# Reading a minibinder's interface with acetyltransferase YpeA

The surface we are looking at on acetyltransferase YpeA combines a tryptophan and its hydrophobic neighbours with a rim of arginines and lysines. A 65-residue minibinder covers it with an N-terminal loop and its first and third helices.

Here is the target: MDTKQTSVSVHIRWMIRRDMPAVLGIENKSFEFAWTEEDFIRCLRQRNCIGMVAELDDQVVGFMIYELHKNRLHILNFAVHPDARRKGVADAMLNKLLGKLSQERRNRIMLEVRETNLEAQLFFKRLGFRAISVLRDFYEDTVEDAYLMQYRYQPTVEELAQPHNRISRMAG

And here is the starting binder: MYRDLSDDAIDEFFDDAKDEAREAGDGDLIRFFELVAEIIKSLPPEQRAEVFNAFVEIYLKYKEQ

Predicted complex (target, then binder):
């Protein structure tokens, strides 16, 4: 059953201004200390800050905000509408981001997860992320630490094969 | 919405668009996206953001048909 995820449901695309009502709705249903519209807009006006949305049946049901760094991607915000959970939406969005990694350019994804958010921690761990550090008092709205979680790019079999080239030419 | 787009951010959008065109086997569309990306990156900062945002809106509306 290898075609279900490609044929039916989750479409990933760039976030645009018309998405804000849906994104804010999801944000407010997902977090106690939700970003405001101003926070989203301020973030997306930065040079390397990008939004994506996930659609099911032409409805926005998830979003991610991430940042392009020289050697990594950094997830700043990530949520799925409660009514669309356990349908592969979060997986689709994260897999889209994982597909942007390569050995030679951006080779890791990082994010912070509240120490009390076990569900998120287990989700990212299942997808190959590992906690690599603890950030004390990271969340100003609560007395709460964060785990810094990281996924490292995993080379394909072809990339692991030694691609030592043939005979180099004698040139001047 | 997007205002101070880097070359990398512009390329991010068009790389995604090209991947979709590649999966559909549409080589003409791939070349089209390559040209549009280069044009947008060649524009002054104010025009770059304006043209990019307009293109994205039109492209997404086109795909909804």
């Amino acid at each position: 059953m290898d075609t279900k995820q490609t044929s039916v449901s989750v479409h990933i695309r760039w976030m645009i201004r018309r998405d804000m009502p849906a994104v804010l709705g999801i944000e407010n249903k997902s977090f106690e200390f939700a970003w405001t519209e101003e926070d989203f807009i301020r973030c997306l006006r930065q040079r390397n800050c990008i939004g994506m949305v996930a659609e099911l049946d032409d409805q926005v049901v998830g979003f991610m905000i991430y940042e392009l760094h020289k050697n990594r991607l950094h997830i700043l915000n990530f949520a799925v509408h409660p009514d669309a959970r356990r349908k592969g939406v979060a997986d689709a969005m994260l897999n889209k981001l994982l597909g942007k990694l390569s050995q030679e350019r951006r080779n890791r994804i990082m994010l912070e997860v509240r120490e009390t958010n076990l569900e998120a921690q287990l989700f990212f761990k299942r997808l190959g992320f590992r906690a690599i550090s603890v950030l004390r008092d990271f969340y100003e709205d609560t007395v709460e630490d964060a785990y810094l979680m990281q996924y490292r790019y995993q080379p394909t079999v072809e990339e692991l094969a030694q691609p030592h080239n043939r005979i180099s030419r004698m040139a001047g | 919405m997007y205002r101070d787009l880097s070359d990398d951010a512009i390329d991010e959008f068009f790389d995604d668009a090209k991947d979709e065109a590649r999966e559909a086997g549409d080589g003409d569309l791939i070349r089209f996206f390559e040209l549009v990306a280069e044009i947008i990156k060649s524009l002054p900062p104010e025009q770059r953001a304006e043209v990019f945002n307009a293109f994205v809106e039109i492209y997404l509306k086109y795909k909804e048909q």

All the structures and outcomes we discuss are model predictions, with no experiment behind them. Each mutant is made from the best design so far and compared with it, and changes are always in the binder.

## The N-terminal loop and its neighbouring helices

We begin with D4G, L60R and E64I. Binder Asp4 and Glu64 form salt bridges with target Arg47 and Arg18, respectively, while Leu60 rests against the target's Arg13 and Ile16. The combination is predicted to impair binding. The model cannot place this mutant reliably, but removing two acids and adding an arginine plausibly suits this positive surface poorly.

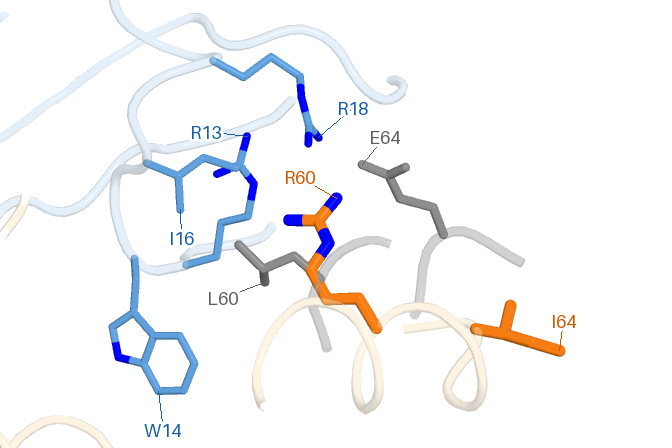
L60R and E64I near target Arg13, Ile16 and Arg18, with old side chains gray, new ones orange and target residues blue. In every panel, a dashed line is a polar contact in that particular model; only those that persist from model to model count as bonds in the text.

Next come R3K, at a loop arginine lying against target Arg45, and F13Y, at a first-helix ring touching target Trp14. This mutant is predicted to bind worse. Binder Tyr13 gains a hydrogen bond to the backbone of target Gly51, while binder Tyr2 loses its own. The tyrosines may compete, although R3K could also contribute.

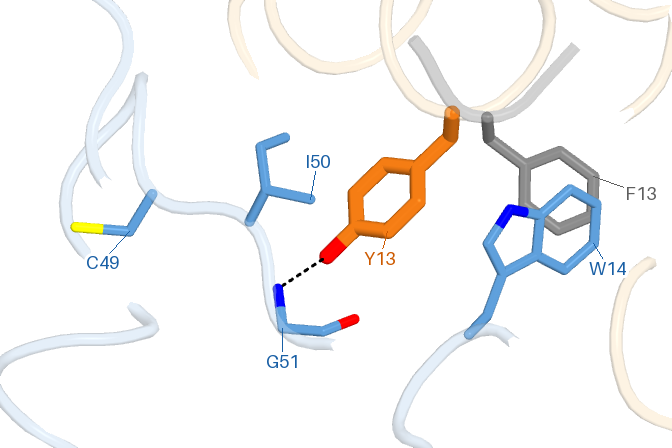
F13Y beside target Trp14, Ile50 and Gly51.

Now take M1F and D4N. Binder Met1 sits among target Met15, Ile16, Arg17, Ile41 and Leu44, and binder Asp4 pairs with target Arg47. Together they are predicted to improve binding, and we carry both forward. Phe1 keeps those contacts and adds target Met20, while Asn4 gives up the salt bridge. The ring may fill this largely hydrophobic patch better, but we cannot separate the two changes.

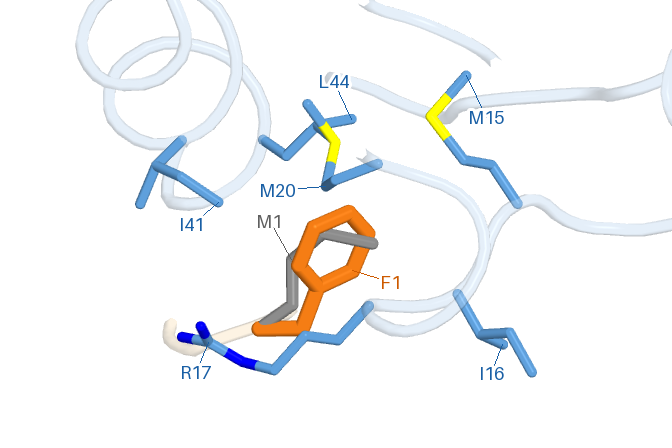
M1F among target Met15, Ile16, Met20, Ile41 and Leu44.

What about Y2L, A9L and K63L? Binder Tyr2 touches target Trp14, Met15 and Leu44 and hydrogen-bonds to the target backbone at Met15 and Gly51. Binder Ala9 grazes target Trp14 and Ile50, and binder Lys63 brushes target His11. By the model, this mutant is far less likely to bind. No dependable structure emerges; losing tyrosine's ring and hydroxyl, or crowding position 9, could be responsible.

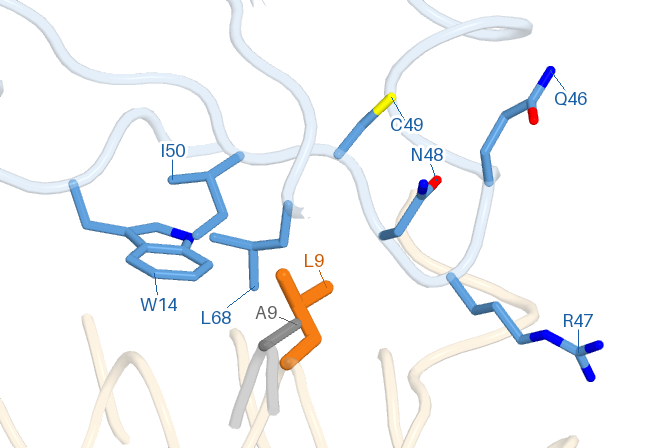
A9L facing target Trp14, Arg47, Ile50 and Leu68.

R3D and A9V alter the arginine beside target Arg45 and that same lightly touching alanine in the first helix. Predicted binding gets worse. Asp3 contacts target Arg45 without a salt bridge, and Val9 presses against target Trp14, Asn48 and Ile50. Branched valine may fit awkwardly here, and it generally favors helices less than alanine does.

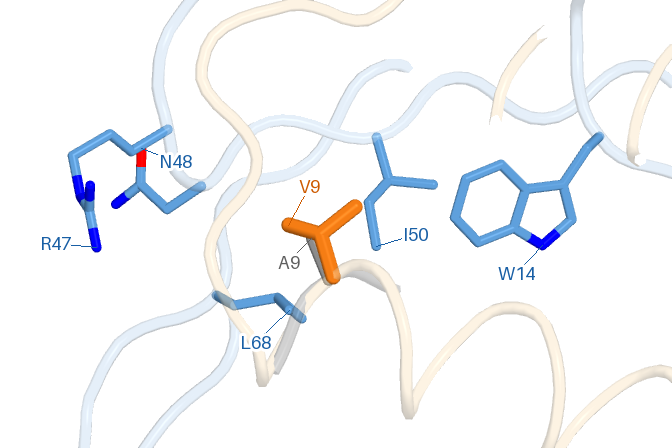
A9V with target Trp14, Asn48 and Ile50.

Within the loop, Y2I replaces the tyrosine bonded to the target backbone, and L5R replaces a leucine skimming target Trp14, Gln46, Arg47 and Cys49. The pair is predicted to impair binding greatly. With the pose uncertain, we can only suspect the lost tyrosine interactions or repulsion from target Arg47.

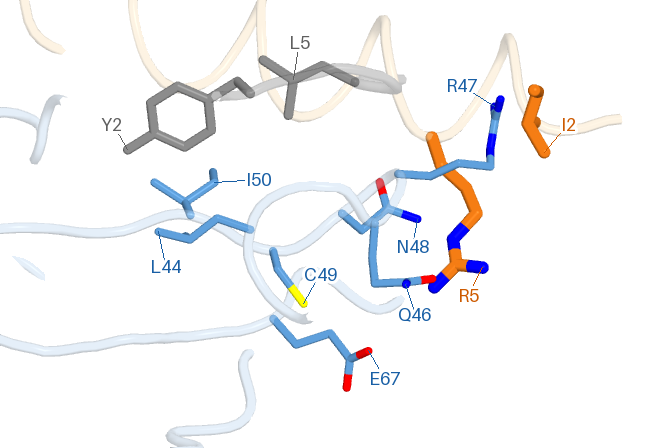
Y2I and L5R laid onto the earlier design's pose, near target Leu44, Arg47 and Cys49.

## The first helix and the basic rim

Consider N4D, A9V and E12D. Binder Asn4 and Ala9 make only glancing contacts, whereas Glu12 lies across target Ile50 and Leu68 and forms salt bridges with target Lys100 and Arg106. The model finds this mutant less likely to bind. Asp12 gains a hydrogen bond to target Tyr66 but loses target Leu68 and Arg106. Its shorter reach may matter, though valine is again pressed into the interface.

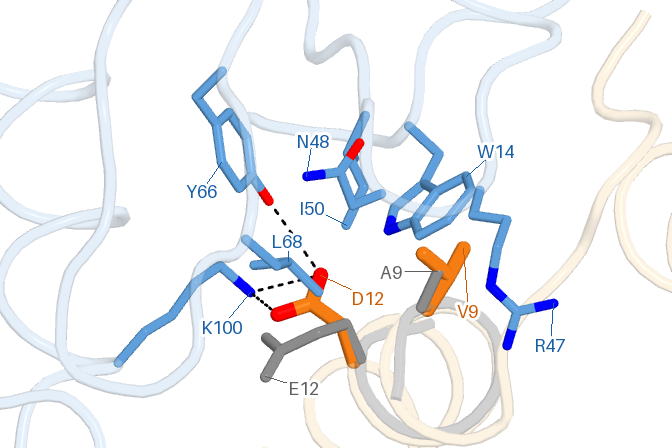
E12D and A9V near target Trp14, Ile50, Tyr66 and Lys100.

E12K reverses that glutamate's charge, and E57H changes a third-helix residue touching target Ile16. This mutant is predicted to bind far worse. It has no reliable placement, but a lysine facing target Lys100 and Arg106 would probably turn attraction into repulsion.

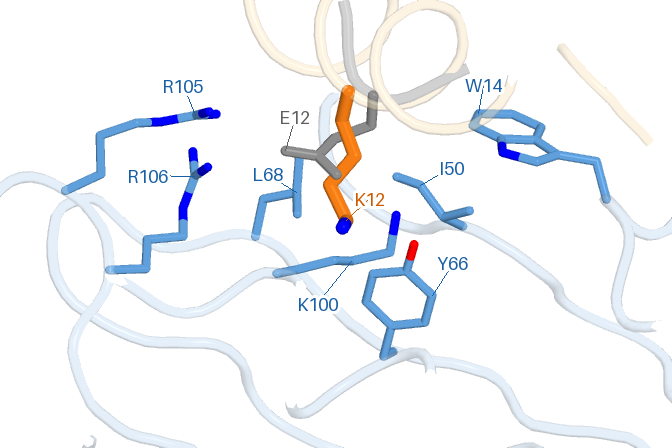
E12K laid onto the earlier design's pose, near target Lys100, Arg105 and Arg106.

## The hydrophobic patch and the helices behind it

F1M returns methionine to the patch around target Met15, and L60K replaces the leucine against target Arg13 and Ile16. These changes are predicted to impair binding. Met1 keeps most of the ring's contacts, while Lys60 loses the leucine's packing and sits near target Arg18. That suggests a cost at position 60, without isolating it.

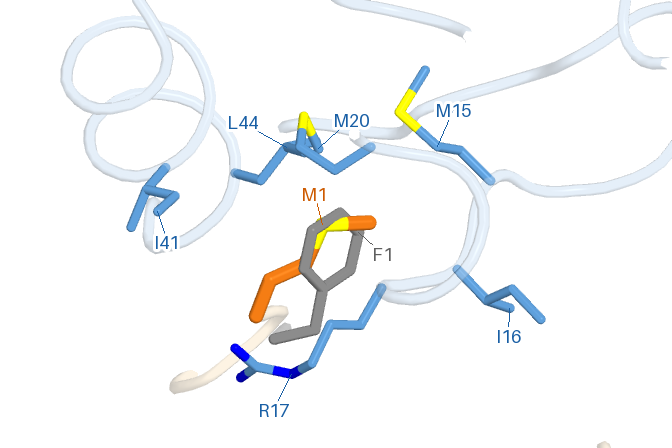
F1M among target Met15, Met20, Ile41 and Leu44.

Now we try A37G in the second helix, with E46K and N53R in the third. None of the old residues consistently touches the target. The mutant is predicted to bind better, and it becomes the best design so far. The new residues make no lasting contact either, although binder Tyr2 trades packing against target Leu44 for a backbone hydrogen bond with it. The contacts do not readily explain this gain.

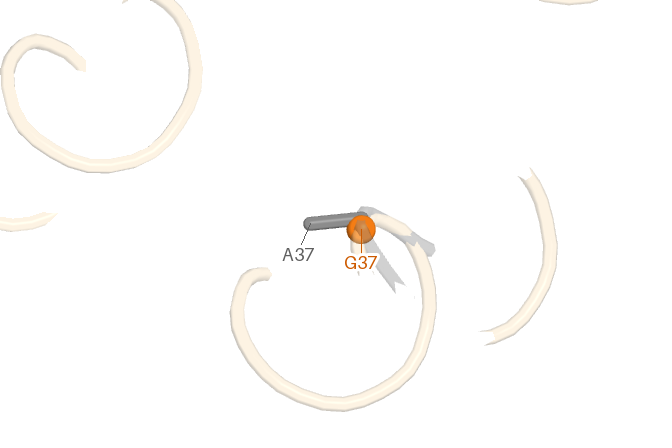
A37G, with no target residue close enough to draw.

## Around the tryptophan and out to the edges

L5S, E12L and F13P replace two residues resting on target Trp14 and the glutamate bridging target Lys100 and Arg106. Binding becomes far less likely, by the model. There is no trustworthy pose to inspect, but proline may disrupt the first helix, while serine offers less hydrophobic surface and leucine cannot form salt bridges.

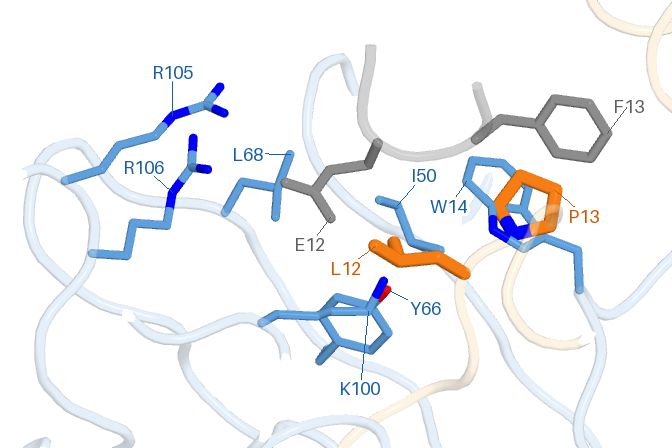
E12L and F13P laid onto the earlier design's pose, beside target Trp14, Lys100 and Arg106.

D19E lengthens a first-helix acid that has no stable target partner. Predicted binding stays about the same, so we keep aspartate. The glutamate finds no regular partner either, which probably explains the indifference.

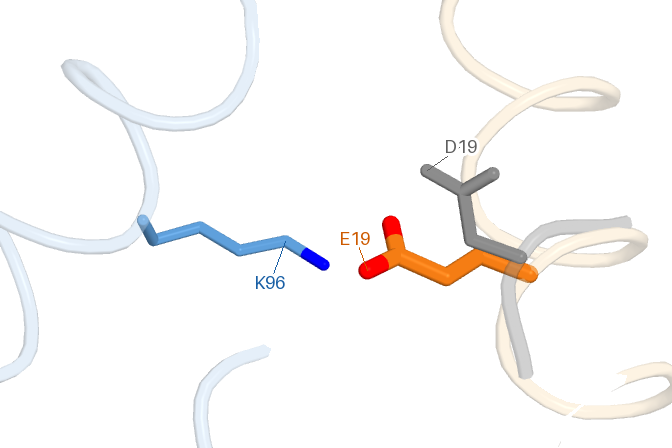
D19E near target Lys96.

E64F puts a ring where the binder's third helix has a salt bridge to target Arg18. The mutant is predicted to bind about as well, and glutamate stays. Phe64 makes no persistent contact, suggesting that this peripheral bridge contributes little.

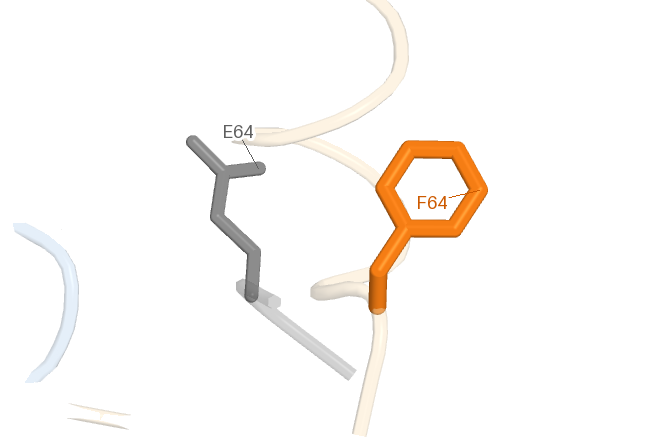
E64F, with the old binder laid onto the new pose and no target residue close enough to draw.

Next are F13W and D16W. Binder Phe13 touches target Trp14; binder Asp16 hydrogen-bonds to that tryptophan and pairs with target Lys96 and Lys100. The prediction is for worse binding. Trp13 still touches target Trp14, and Trp16 spreads widely over the target, but the aspartate's salt bridges vanish, as does the one from binder Glu12 to target Arg106. Extra packing apparently cannot replace the charge pairing.

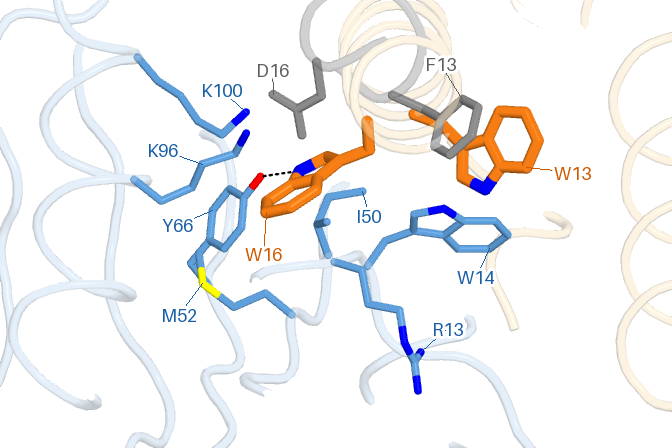
D16W and F13W with target Trp14, Tyr66, Lys96 and Lys100.

## Along the target's Arg45 to Ile50 stretch

A9Q changes only the alanine that grazes target Trp14, Arg47, Asn48, Ile50 and Leu68. It is predicted to impair binding. Gln9 hydrogen-bonds to the target backbone at Gln46 and Cys49, but binder Ser6 loses its backbone pairing with target Arg47, and binder Leu5 leaves target Trp14. The larger side chain seems to displace the binder's loop; a shortage of room would also fit the valine and leucine mutants.

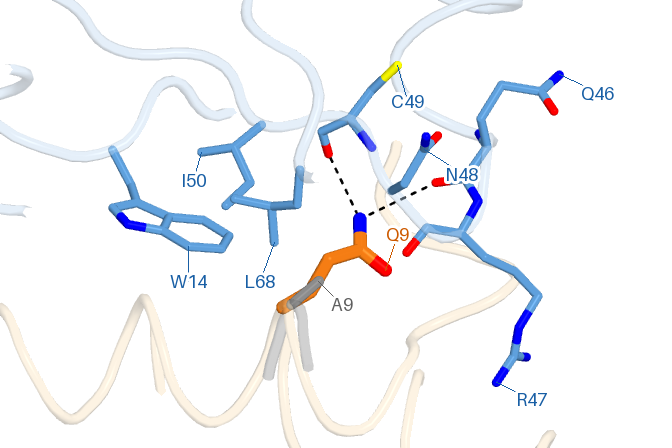
A9Q beside target Gln46, Arg47, Cys49 and Ile50.

R3D, now on its own, replaces an arginine that here just brushes target Leu44. This change is predicted to improve binding, and we keep it. Asp3 forms a salt bridge with target Arg45, the likely source of the gain. The earlier setback with R3D may therefore have come from A9V, although the surrounding design also differs.

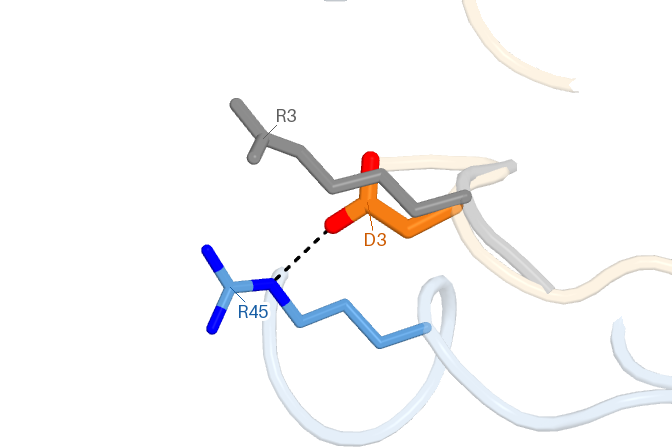
R3D next to target Arg45.

## The whole interface

The best design overall carries M1F, R3D, D4N, A37G, E46K and N53R. It is predicted to bind far better than the start, with a confidently modelled interface.

Its sequence is: FYDNLSDDAIDEFFDDAKDEAREAGDGDLIRFFELVGEIIKSLPPKQRAEVFRAFVEIYLKYKEQ

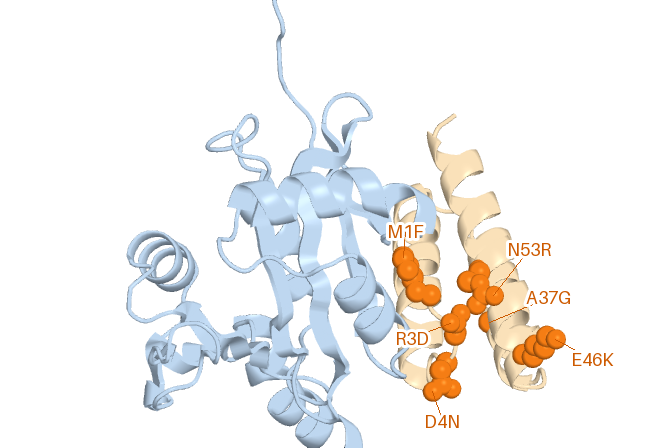
The final complex, with the target pale blue, the binder pale orange and side chains that differ from the start as orange spheres.

So what does this target want? In the binder's loop, the predictions favor phenylalanine at position 1 on the hydrophobic patch, tyrosine at 2 against the target backbone, and aspartate at 3 facing target Arg45. Binder Ser6 hydrogen-bonds to target Arg47 and Asn48, while the binder's hydrophobic Leu5, Phe13 and Phe52 gather around target Trp14.

Along the binder's helices, they favor a small alanine at 9, glutamate at 12 and aspartate at 16 to meet the basic rim, and leucine at 60 against target Ile16. Of these preferences, only those at 3 and 9 rest on single changes; the others are inferred from combined changes or modelled contacts. Positions 19 and 64 tolerate the substitutions tried.

The predictions argue against bulk at binder positions 9 and 16, proline in the first helix, and positive charge at 12 or 60. Above all, they favor keeping the loop seated and the first helix's acids paired, even when a larger side chain offers more contact.